# Working the Hpt domain site: which binder side chains suit it?

An arginine stands out on this target site, because much of the surface beside it is greasy while its own side chain carries a positive charge. The target is an Hpt domain-containing protein from Achromobacter, and the binder is a nanobody. Hpt domains typically relay phosphate groups in bacterial signalling. The structures here are computed, and the effect of each sequence change is inferred from a structure model's confidence in the interface; nothing is measured.

Target sequence: LGRTLSELTGIAWESPAATGSAEDLKDGQAILDALRQTFLQSCKASLETLRHAQAQGDTAQLLAELHSLGGALNVFRVHDVARDCSELDQAVRQTGIAANAAAIDRLCDALRQMEQHLPPGT

Starting binder sequence: QVQLVETGGGLVQAGGSLRLSCATSGFTFRHNPPGWYRQAPGKERELVASIFNFGGTIYADSVKGRFTISRDNAKNTISLEMNSLKPDDTAVYYCNIFDLETMQFLNWGQGTQVTVSS

Predicted structure:
Amino acid sequence: LGRTLSELTGIAWESPAATGSAEDLKDGQAILDALRQTFLQSCKASLETLRHAQAQGDTAQLLAELHSLGGALNVFRVHDVARDCSELDQAVRQTGIAANAAAIDRLCDALRQMEQHLPPGT
Amino acid sequence: QVQLVETGGGLVQAGGSLRLSCATSGFTFRHNPPGWYRQAPGKERELVASIFNFGGTIYADSVKGRFTISRDNAKNTISLEMNSLKPDDTAVYYCNIFDLETMQFLNWGQGTQVTVSS
Repeated sequence: LGRTLSELTGIAWESPAATGSAEDLKDGQAILDALRQTFLQSCKASLETLRHAQAQGDTAQLLAELHSLGGALNVFRVHDVARDCSELDQAVRQTGIAANAAAIDRLCDALRQMEQHLPPGT
Repeated sequence: QVQLVETGGGLVQAGGSLRLSCATSGFTFRHNPPGWYRQAPGKERELVASIFNFGGTIYADSVKGRFTISRDNAKNTISLEMNSLKPDDTAVYYCNIFDLETMQFLNWGQGTQVTVSS
């Protein structure tokens, strides 16, 4: 349940880069921090969009967001959640939002768990 | 072997503009974020801008709204358009790519000098 972002992505977000110089360590950490923050803010935005689409019964918006989110998750190597997006896309196309509420809730919980790695007020 | 060559630096008046370019050879970006870095005399190197494969960008606070990073995958280049330049932007500018597999930067090039006169 409390999987780290590193476990989810296969990227060593919590560890400083093992580099040869102090400047490389600093700059490597800066790029990793920036990349982490950008990815996590994208997850936050997707969570908000999915919840809104679900509340409105807006199937088109929900499916578009699943497609976009799945692409981003694959770039960041979060393949399990990306596969969940693909499977949910197919299920919603077949039986609609209401029939898939539990799966949508589970996806949103996964995004919320990733989002909790953002600093407060970001 | 991977090589990074920075060009486009020079002397410019405050308020002016420059466009830096970075040519890469022997490397394709894939998911590894390319970026621009700078080091002013007596200061540590700092990240200026980076652009991600999925289209996201990040800028140092000191350059937001003035600098724009872009990439051209067909030419294997990244560029930094610098507008409204200030004397504080004076530095040697370097491009590099952070390799997420090795957690290391590629070998640093010589950089390109940018000097902004008041």

Residues are numbered sequentially along each chain. The arginine is the target's Arg77, and in the starting model the binder's Glu101 forms a salt bridge with it. Binder Phe52, Phe54, Phe98 and Leu100 cover target residues such as Ile31, Leu32, Leu35, Thr38 and Phe76. At the acidic end of the site, binder Arg45 pairs with target Asp24 and Asp27. Each variant below is compared with the running best, which at first is the starting design.

## 1. P33D and F52Y

Q: Predict the consequence of P33D in CDR1 together with F52Y in CDR2 for target engagement.

A: Much weaker engagement is predicted. In the running best, Pro33 only grazes target Ile31, while Phe52 packs against Leu35 and Thr38. The model finds no reliable placement for the variant, so its new contacts cannot be read. A plausible reason is that aspartate brings a charge close to greasy Ile31. The running best stays.

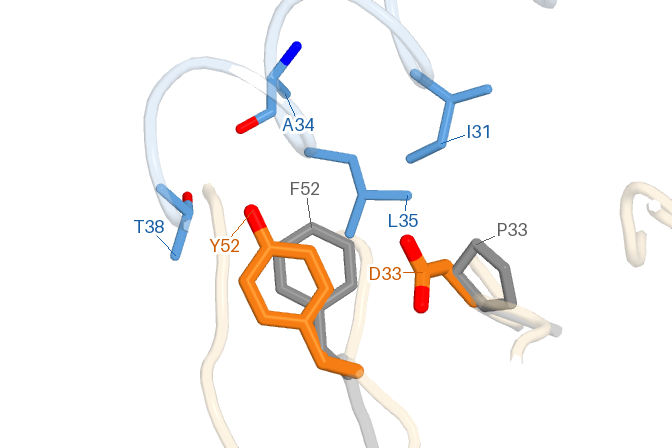
Close-up of P33D and F52Y, with the variant laid onto the earlier design's pose, near target Ile31, Ala34, Leu35 and Thr38; old side chains are gray, new ones orange and target residues blue. Throughout, dashed lines are the polar contacts of just the one model drawn; the text follows the consensus of the predictions, so the two can differ.

## 2. F54L and F105L

Q: True or false: the variant with F54L in CDR2 and F105L in CDR3 would outperform the running best in binding the target.

A: False; it is predicted to underperform. Phe54 packs on target Thr38 and Phe76, and Phe105 lies against Asp24, Asp27 and Gly28. Both replacements keep a greasy side chain but give up an aromatic ring, which may cost contact surface. The variant's pose is too uncertain to show which loss matters, and the running best is kept.

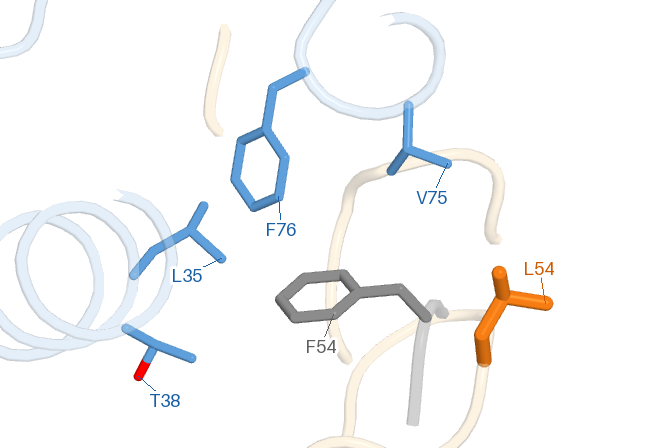
Close-up of F54L, with the variant laid onto the earlier design's pose, near target Leu35, Thr38, Val75 and Phe76.

## 3. F52W and F98G

Q: Comment on whether F52W in CDR2 with F98G in CDR3 favours or disfavours binding to the target.

A: The pair is predicted to disfavour it. Phe98 packs on target Gly28, Ile31 and Leu32, and glycine has no side chain with which to replace that contact. This probably contributes to the drop. Phe52 packs on Leu35 and Thr38, but whether the larger tryptophan fits there remains unknown, since the model settles on no dependable pose. The running best is unchanged.

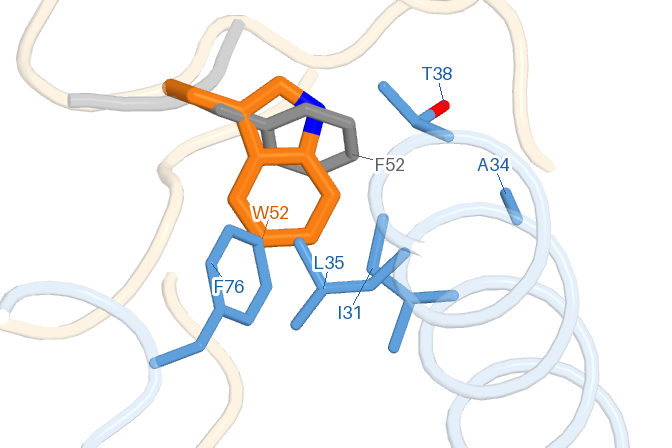
Close-up of F52W, with the variant laid onto the earlier design's pose, near target Ile31, Ala34, Leu35, Thr38 and Phe76.

## 4. F98Q and F105L

Q: Predict the consequence of F98Q and F105L, both in CDR3, for target engagement.

A: Engagement is predicted to be much weaker. Phe98 normally covers Gly28, Ile31 and Leu32 on the target, and Phe105 covers Asp24, Asp27 and Gly28. Glutamine is polar, so it probably suits the isoleucine and leucine poorly. With both aromatic residues replaced at once and no trustworthy pose, the damage cannot be divided between them. The running best stands.

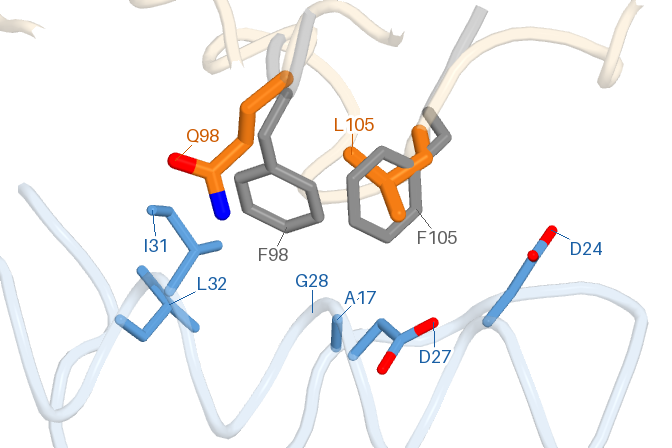
Close-up of F98Q and F105L, with the variant laid onto the earlier design's pose, near target Ala17, Asp24, Asp27, Gly28, Ile31 and Leu32.

## 5. H31Y, F98L and E101Y

Q: True or false: the variant with H31Y in CDR1 plus F98L and E101Y in CDR3 would outperform the running best in binding the target.

A: False; weaker binding is predicted. His31 packs on target Val75, Phe98 on Gly28, Ile31 and Leu32, and Glu101 holds Arg77 through a salt bridge. Tyrosine has no negative charge to offer that arginine, which is one likely cost. The variant's contacts are unresolved, so the three replacements cannot be separated. The running best carries on.

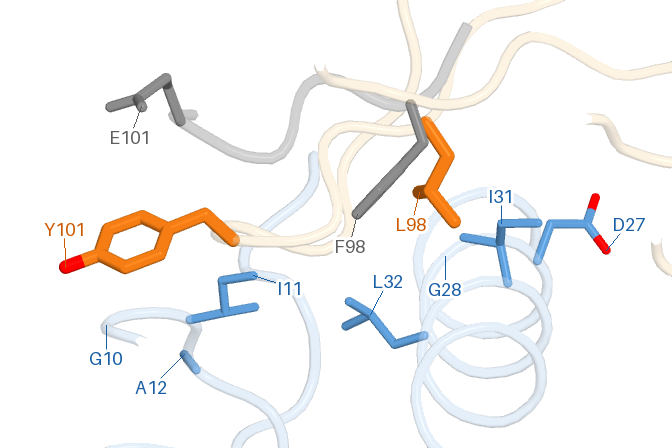
Close-up of F98L and E101Y, with the variant laid onto the earlier design's pose, near target Gly10, Ile11, Ala12, Asp27, Gly28, Ile31 and Leu32.

## 6. R30D, H31L and I58L

Q: Comment on whether R30D and H31L in CDR1, with I58L in CDR2, favours or disfavours binding to the target.

A: The combination is predicted to favour it. His31 packs on target Val75; Leu31 keeps that contact and adds Phe76. A greasy side chain probably suits this pair better than histidine. Position 58 packs on Ala34 before and after, and position 30 has no steady target contact in either model. The three arrive together, so none can claim the gain alone. This variant becomes the running best.

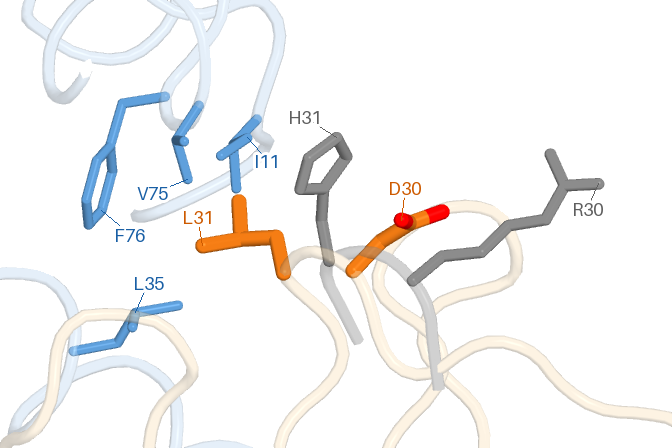
Close-up of R30D and H31L near target Ile11, Leu35, Val75 and Phe76.

## 7. P33F, F52N and T102G

Q: Predict the consequence of P33F in CDR1, F52N in CDR2 and T102G in CDR3 for target engagement.

A: Much weaker engagement is predicted. In the running best, Pro33 packs on target Ile31 and Phe52 on Ala34 and Leu35, whereas Thr102 makes no lasting contact. Asparagine puts a polar group where Phe52 meets two greasy residues, a probable handicap. The model cannot place the variant firmly, so the shares of P33F and T102G stay open. The running best is retained.

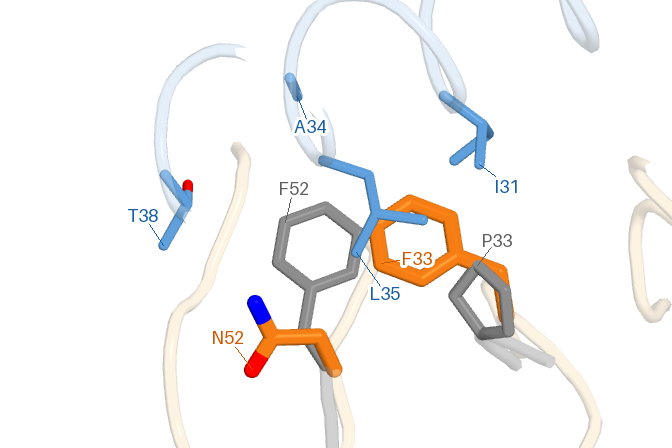
Close-up of P33F and F52N, with the variant laid onto the earlier design's pose, near target Ile31, Ala34, Leu35 and Thr38.

## 8. F54Y and L100I

Q: True or false: the variant with F54Y in CDR2 and L100I in CDR3 would outperform the running best in binding the target.

A: False; it is predicted to fall behind. Phe54 packs on target Leu35, Thr38 and Phe76, while Tyr54 meets only Val75 and Phe76. Position 100 moves from Leu35 to Ile11 and Leu32. Tyrosine's added polar group may be unwelcome on this greasy patch, although L100I could also contribute. The running best does not change.

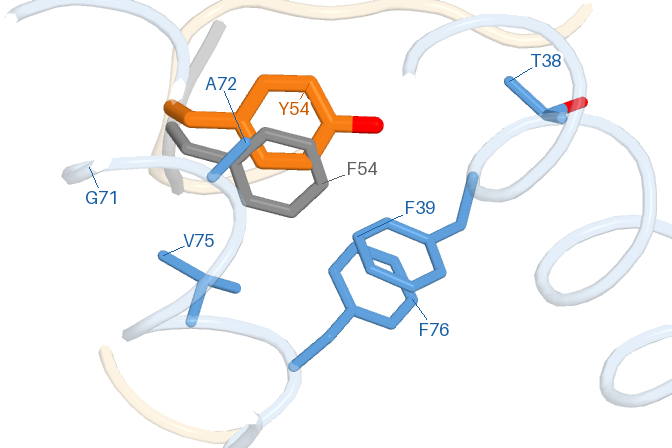
Close-up of F54Y, with the old binder laid onto the new pose, near target Thr38, Phe39, Gly71, Ala72, Val75 and Phe76.

## 9. N53R, F98R and L100I

Q: Comment on whether N53R in CDR2, with F98R and L100I in CDR3, favours or disfavours binding to the target.

A: It is predicted to disfavour binding strongly. Asn53 makes only slight contact with target Val75, Phe98 packs on Gly28, Ile31 and Leu32, and Leu100 packs on Leu35. Arginine at position 98 sets a positive charge against greasy residues, a likely problem. No pose is firm enough to weigh the other two replacements. The running best remains.

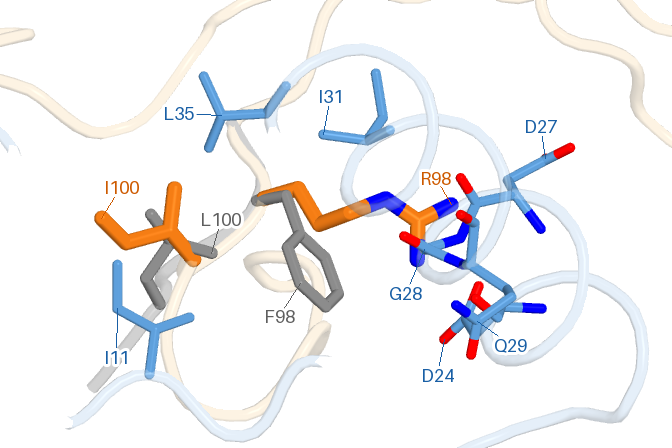
Close-up of F98R and L100I, with the variant laid onto the earlier design's pose, near target Ile11, Asp24, Asp27, Gly28, Gln29, Ile31 and Leu35.

## 10. F54L, E101D and M103G

Q: Predict the consequence of F54L in CDR2 with E101D and M103G in CDR3 for target engagement.

A: Probably no real change. Leu54 gives up target Leu35 and Thr38 but keeps Phe76 and adds Ala72 and Val75. Asp101 preserves the salt bridge with Arg77, as its shared negative charge would suggest. Met103 loses its packing on Pro16 and Leu32, and Gly103 instead forms a backbone-to-backbone hydrogen bond with Ala17. Asn53 also gains Val75, and Leu100 gains Ile11. These gains and losses may roughly cancel. The running best is not replaced.

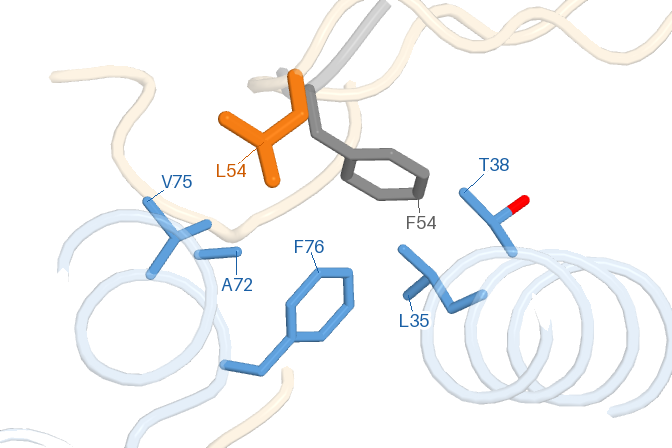
Close-up of F54L near target Leu35, Thr38, Ala72, Val75 and Phe76.

## 11. F98K, L100D and E101D

Q: True or false: the variant with F98K, L100D and E101D, all in CDR3, would outperform the running best in binding the target.

A: False; it is predicted to do far worse. Phe98 packs on target Gly28, Ile31 and Leu32, Leu100 packs on Leu35, and Glu101 bridges to Arg77. Lysine and aspartate bring charge to positions 98 and 100, where the neighbours are largely greasy, and that probably hurts. The variant has no settled pose to show whether Asp101 still reaches Arg77. The running best holds.

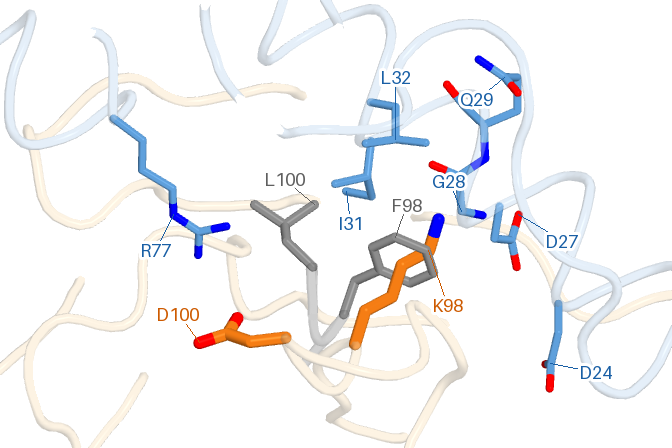
Close-up of F98K and L100D, with the variant laid onto the earlier design's pose, near target Asp24, Asp27, Gly28, Gln29, Ile31, Leu32 and Arg77.

## 12. N53P, L100V and E101D

Q: Comment on whether N53P in CDR2, with L100V and E101D in CDR3, favours or disfavours binding to the target.

A: It is predicted to favour binding strongly. Asn53 merely skims target Val75, whereas Pro53 packs on Leu35, Val75 and Phe76. Val100 has only light contact with Ile11, Leu35 and Arg77, and Asp101 keeps the salt bridge to Arg77. Elsewhere, Leu31 gains Arg77, Phe52 gains Ile31, and Phe54 trades Thr38 for Val75, while Leu58 loses Ala34. Proline's nonpolar character probably helps, but no variant isolates it. This is the new running best.

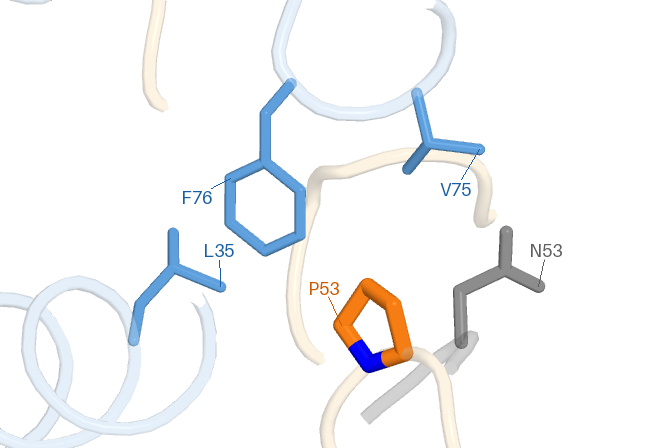
Close-up of N53P near target Leu35, Val75 and Phe76.

## 13. L31M and M103A

Q: Predict the consequence of L31M in CDR1 and M103A in CDR3 for target engagement.

A: Weaker engagement is predicted. Met31 keeps target Ile11, Phe76 and Arg77 but exchanges Leu35 for Val75. Met103 packs on Ala12 and Leu32, while Ala103 has just a loose touch on Pro16 and Ala17. Alanine's small size probably explains that thinner contact, though the share owed to L31M is unknown. The running best survives.

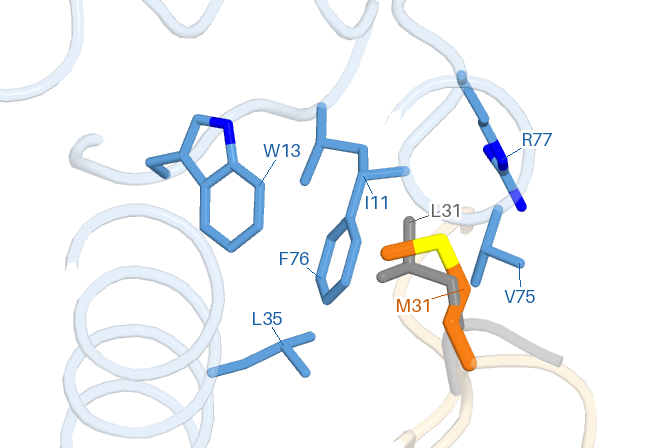
Close-up of L31M near target Ile11, Trp13, Leu35, Val75, Phe76 and Arg77.

## 14. F52L and G56N

Q: True or false: the variant with F52L and G56N, both in CDR2, would outperform the running best in binding the target.

A: True; it is predicted to outperform it. Phe52 packs on target Ile31, Ala34 and Leu35, yet Leu52 keeps only Ala34. Asn56 lightly meets Thr38, where Gly56 has no steady contact. Around them, Phe54 regains Thr38, Gln39 hydrogen-bonds to Glu23, and the backbone of Arg45 hydrogen-bonds to Lys26, while Leu31 loses Ile11 and Leu35. This mixed picture does not clearly explain the gain. The variant becomes the running best.

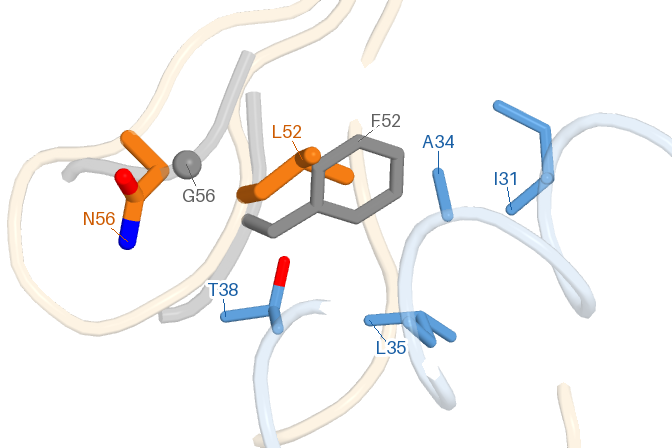
Close-up of F52L and G56N near target Ile31, Ala34, Leu35 and Thr38.

## 15. L52E, P53Q and F98L

Q: Comment on whether L52E and P53Q in CDR2, with F98L in CDR3, favours or disfavours binding to the target.

A: It is predicted to disfavour binding strongly. Leu52 packs on target Ala34, Pro53 on Leu35 and Phe76, and Phe98 on Gly28, Ile31 and Leu32. Glutamate and glutamine place charge and polarity where the running best has greasy contacts, a likely penalty. With the variant's pose unresolved, the part played by F98L is unclear. The running best stays in place.

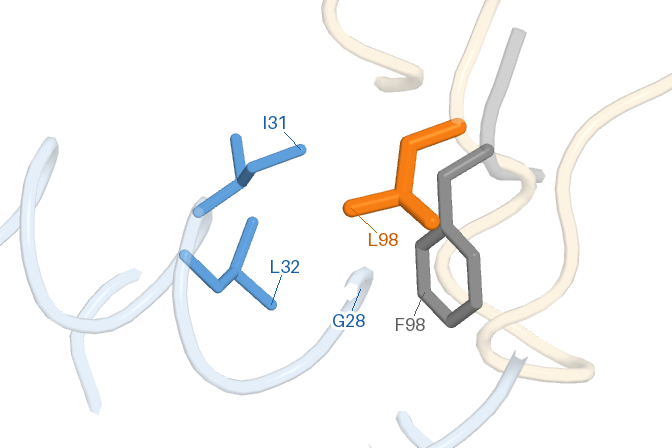
Close-up of F98L near target Gly28, Ile31 and Leu32.

## 16. F54L and M103F

Q: Predict the consequence of F54L in CDR2 and M103F in CDR3 for target engagement.

A: Stronger engagement is predicted. Leu54 keeps target Thr38, Ala72, Val75 and Phe76, losing only Ser42. Met103 packs on Ala12, Ala17 and Leu32; Phe103 keeps Leu32 and adds Ser15, Pro16, Leu25, Gly28 and Gln29. The larger aromatic side chain probably covers more surface. Leu31 and Leu52 also gain Leu35, and Asn56 gains a hydrogen bond to Thr38, while Leu47 loses Ile31. The replacements come as a pair, and together they set the new running best.

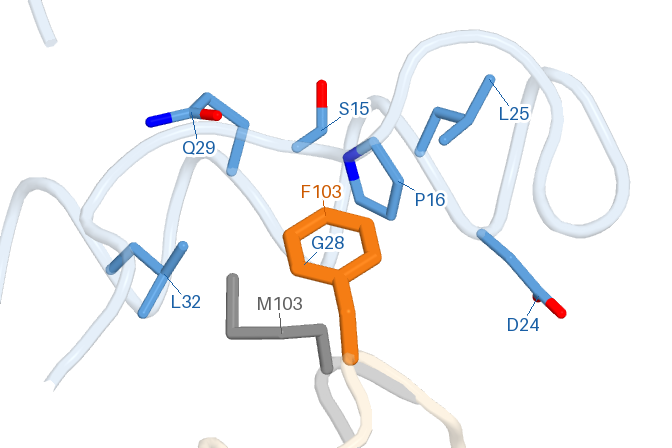
Close-up of M103F near target Ser15, Pro16, Asp24, Leu25, Gly28, Gln29 and Leu32.

## 17. L58F and F105Y

Q: True or false: the variant with L58F in CDR2 and F105Y in CDR3 would outperform the running best in binding the target.

A: False; it is predicted to underperform. Phe58 still packs on target Ala34. Tyr105 keeps Asp24, Asp27 and Gly28, and its side chain adds hydrogen bonds to the backbone of Asp27 and Gly28, but it loses Ile31. Elsewhere, Glu44 loses its salt bridge with Lys26, Asp30 loses Val75, and Leu31 loses Leu35, while Leu47 gains Ile31. Those losses may outweigh the new hydrogen bonds, though the contacts do not settle it. The running best is unchanged.

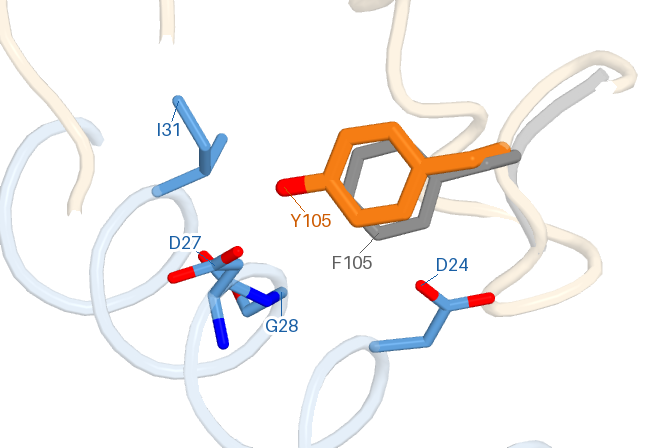
Close-up of F105Y near target Asp24, Asp27, Gly28 and Ile31.

## The overall best

The variant with F54L and M103F, built on the earlier accepted replacements, finishes as the overall best. It is predicted to be far better than the starting design.

Final binder sequence: QVQLVETGGGLVQAGGSLRLSCATSGFTFDLNPPGWYRQAPGKERELVASILPLGNTLYADSVKGRFTISRDNAKNTISLEMNSLKPDDTAVYYCNIFDVDTFQFLNWGQGTQVTVSS

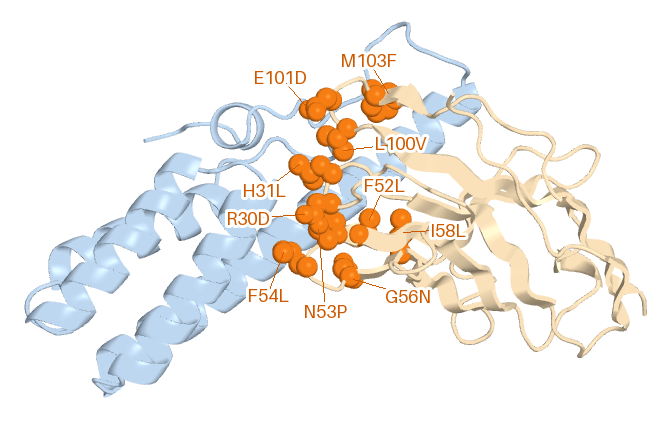
The whole final complex, with the target pale blue, the binder pale orange and side chains that differ from the start shown as orange spheres.

## What this target wants from a binder

The predictions favor greasy side chains over the middle of the site. At position 98, phenylalanine covers target Gly28, Ile31 and Leu32, and every variant that replaces it, whether with a greasy, polar, charged or absent side chain, fares worse. Those variants all carry other replacements too, so the case is consistent rather than proven. Phe105 looks similar: leucine and tyrosine both appear only in weaker variants, again with companions.

Aromatic rings are not needed everywhere. Leucine at 52 and 54 belongs to the final design, although F54L also appears in a weaker variant and a tied one. At 103, phenylalanine accompanies a gain, while alanine appears in a loss and glycine in a tie. Leu31, Pro53 and Val100 also arrive with gains, and charge at 53 or 100 appears only in much weaker variants.

Charge belongs at the edges. An acid at 101 suits Arg77, and both glutamate and aspartate can make that salt bridge. Arg45, never varied, pairs with Asp24 and Asp27. Asn56 offers a polar partner for Thr38.

What the predictions advise against is charged or strongly polar side chains at 52, 53 and 98, and giving up the acid at 101. Pro33 is also best left alone, since both variants that replace it are much weaker, though neither tests it by itself.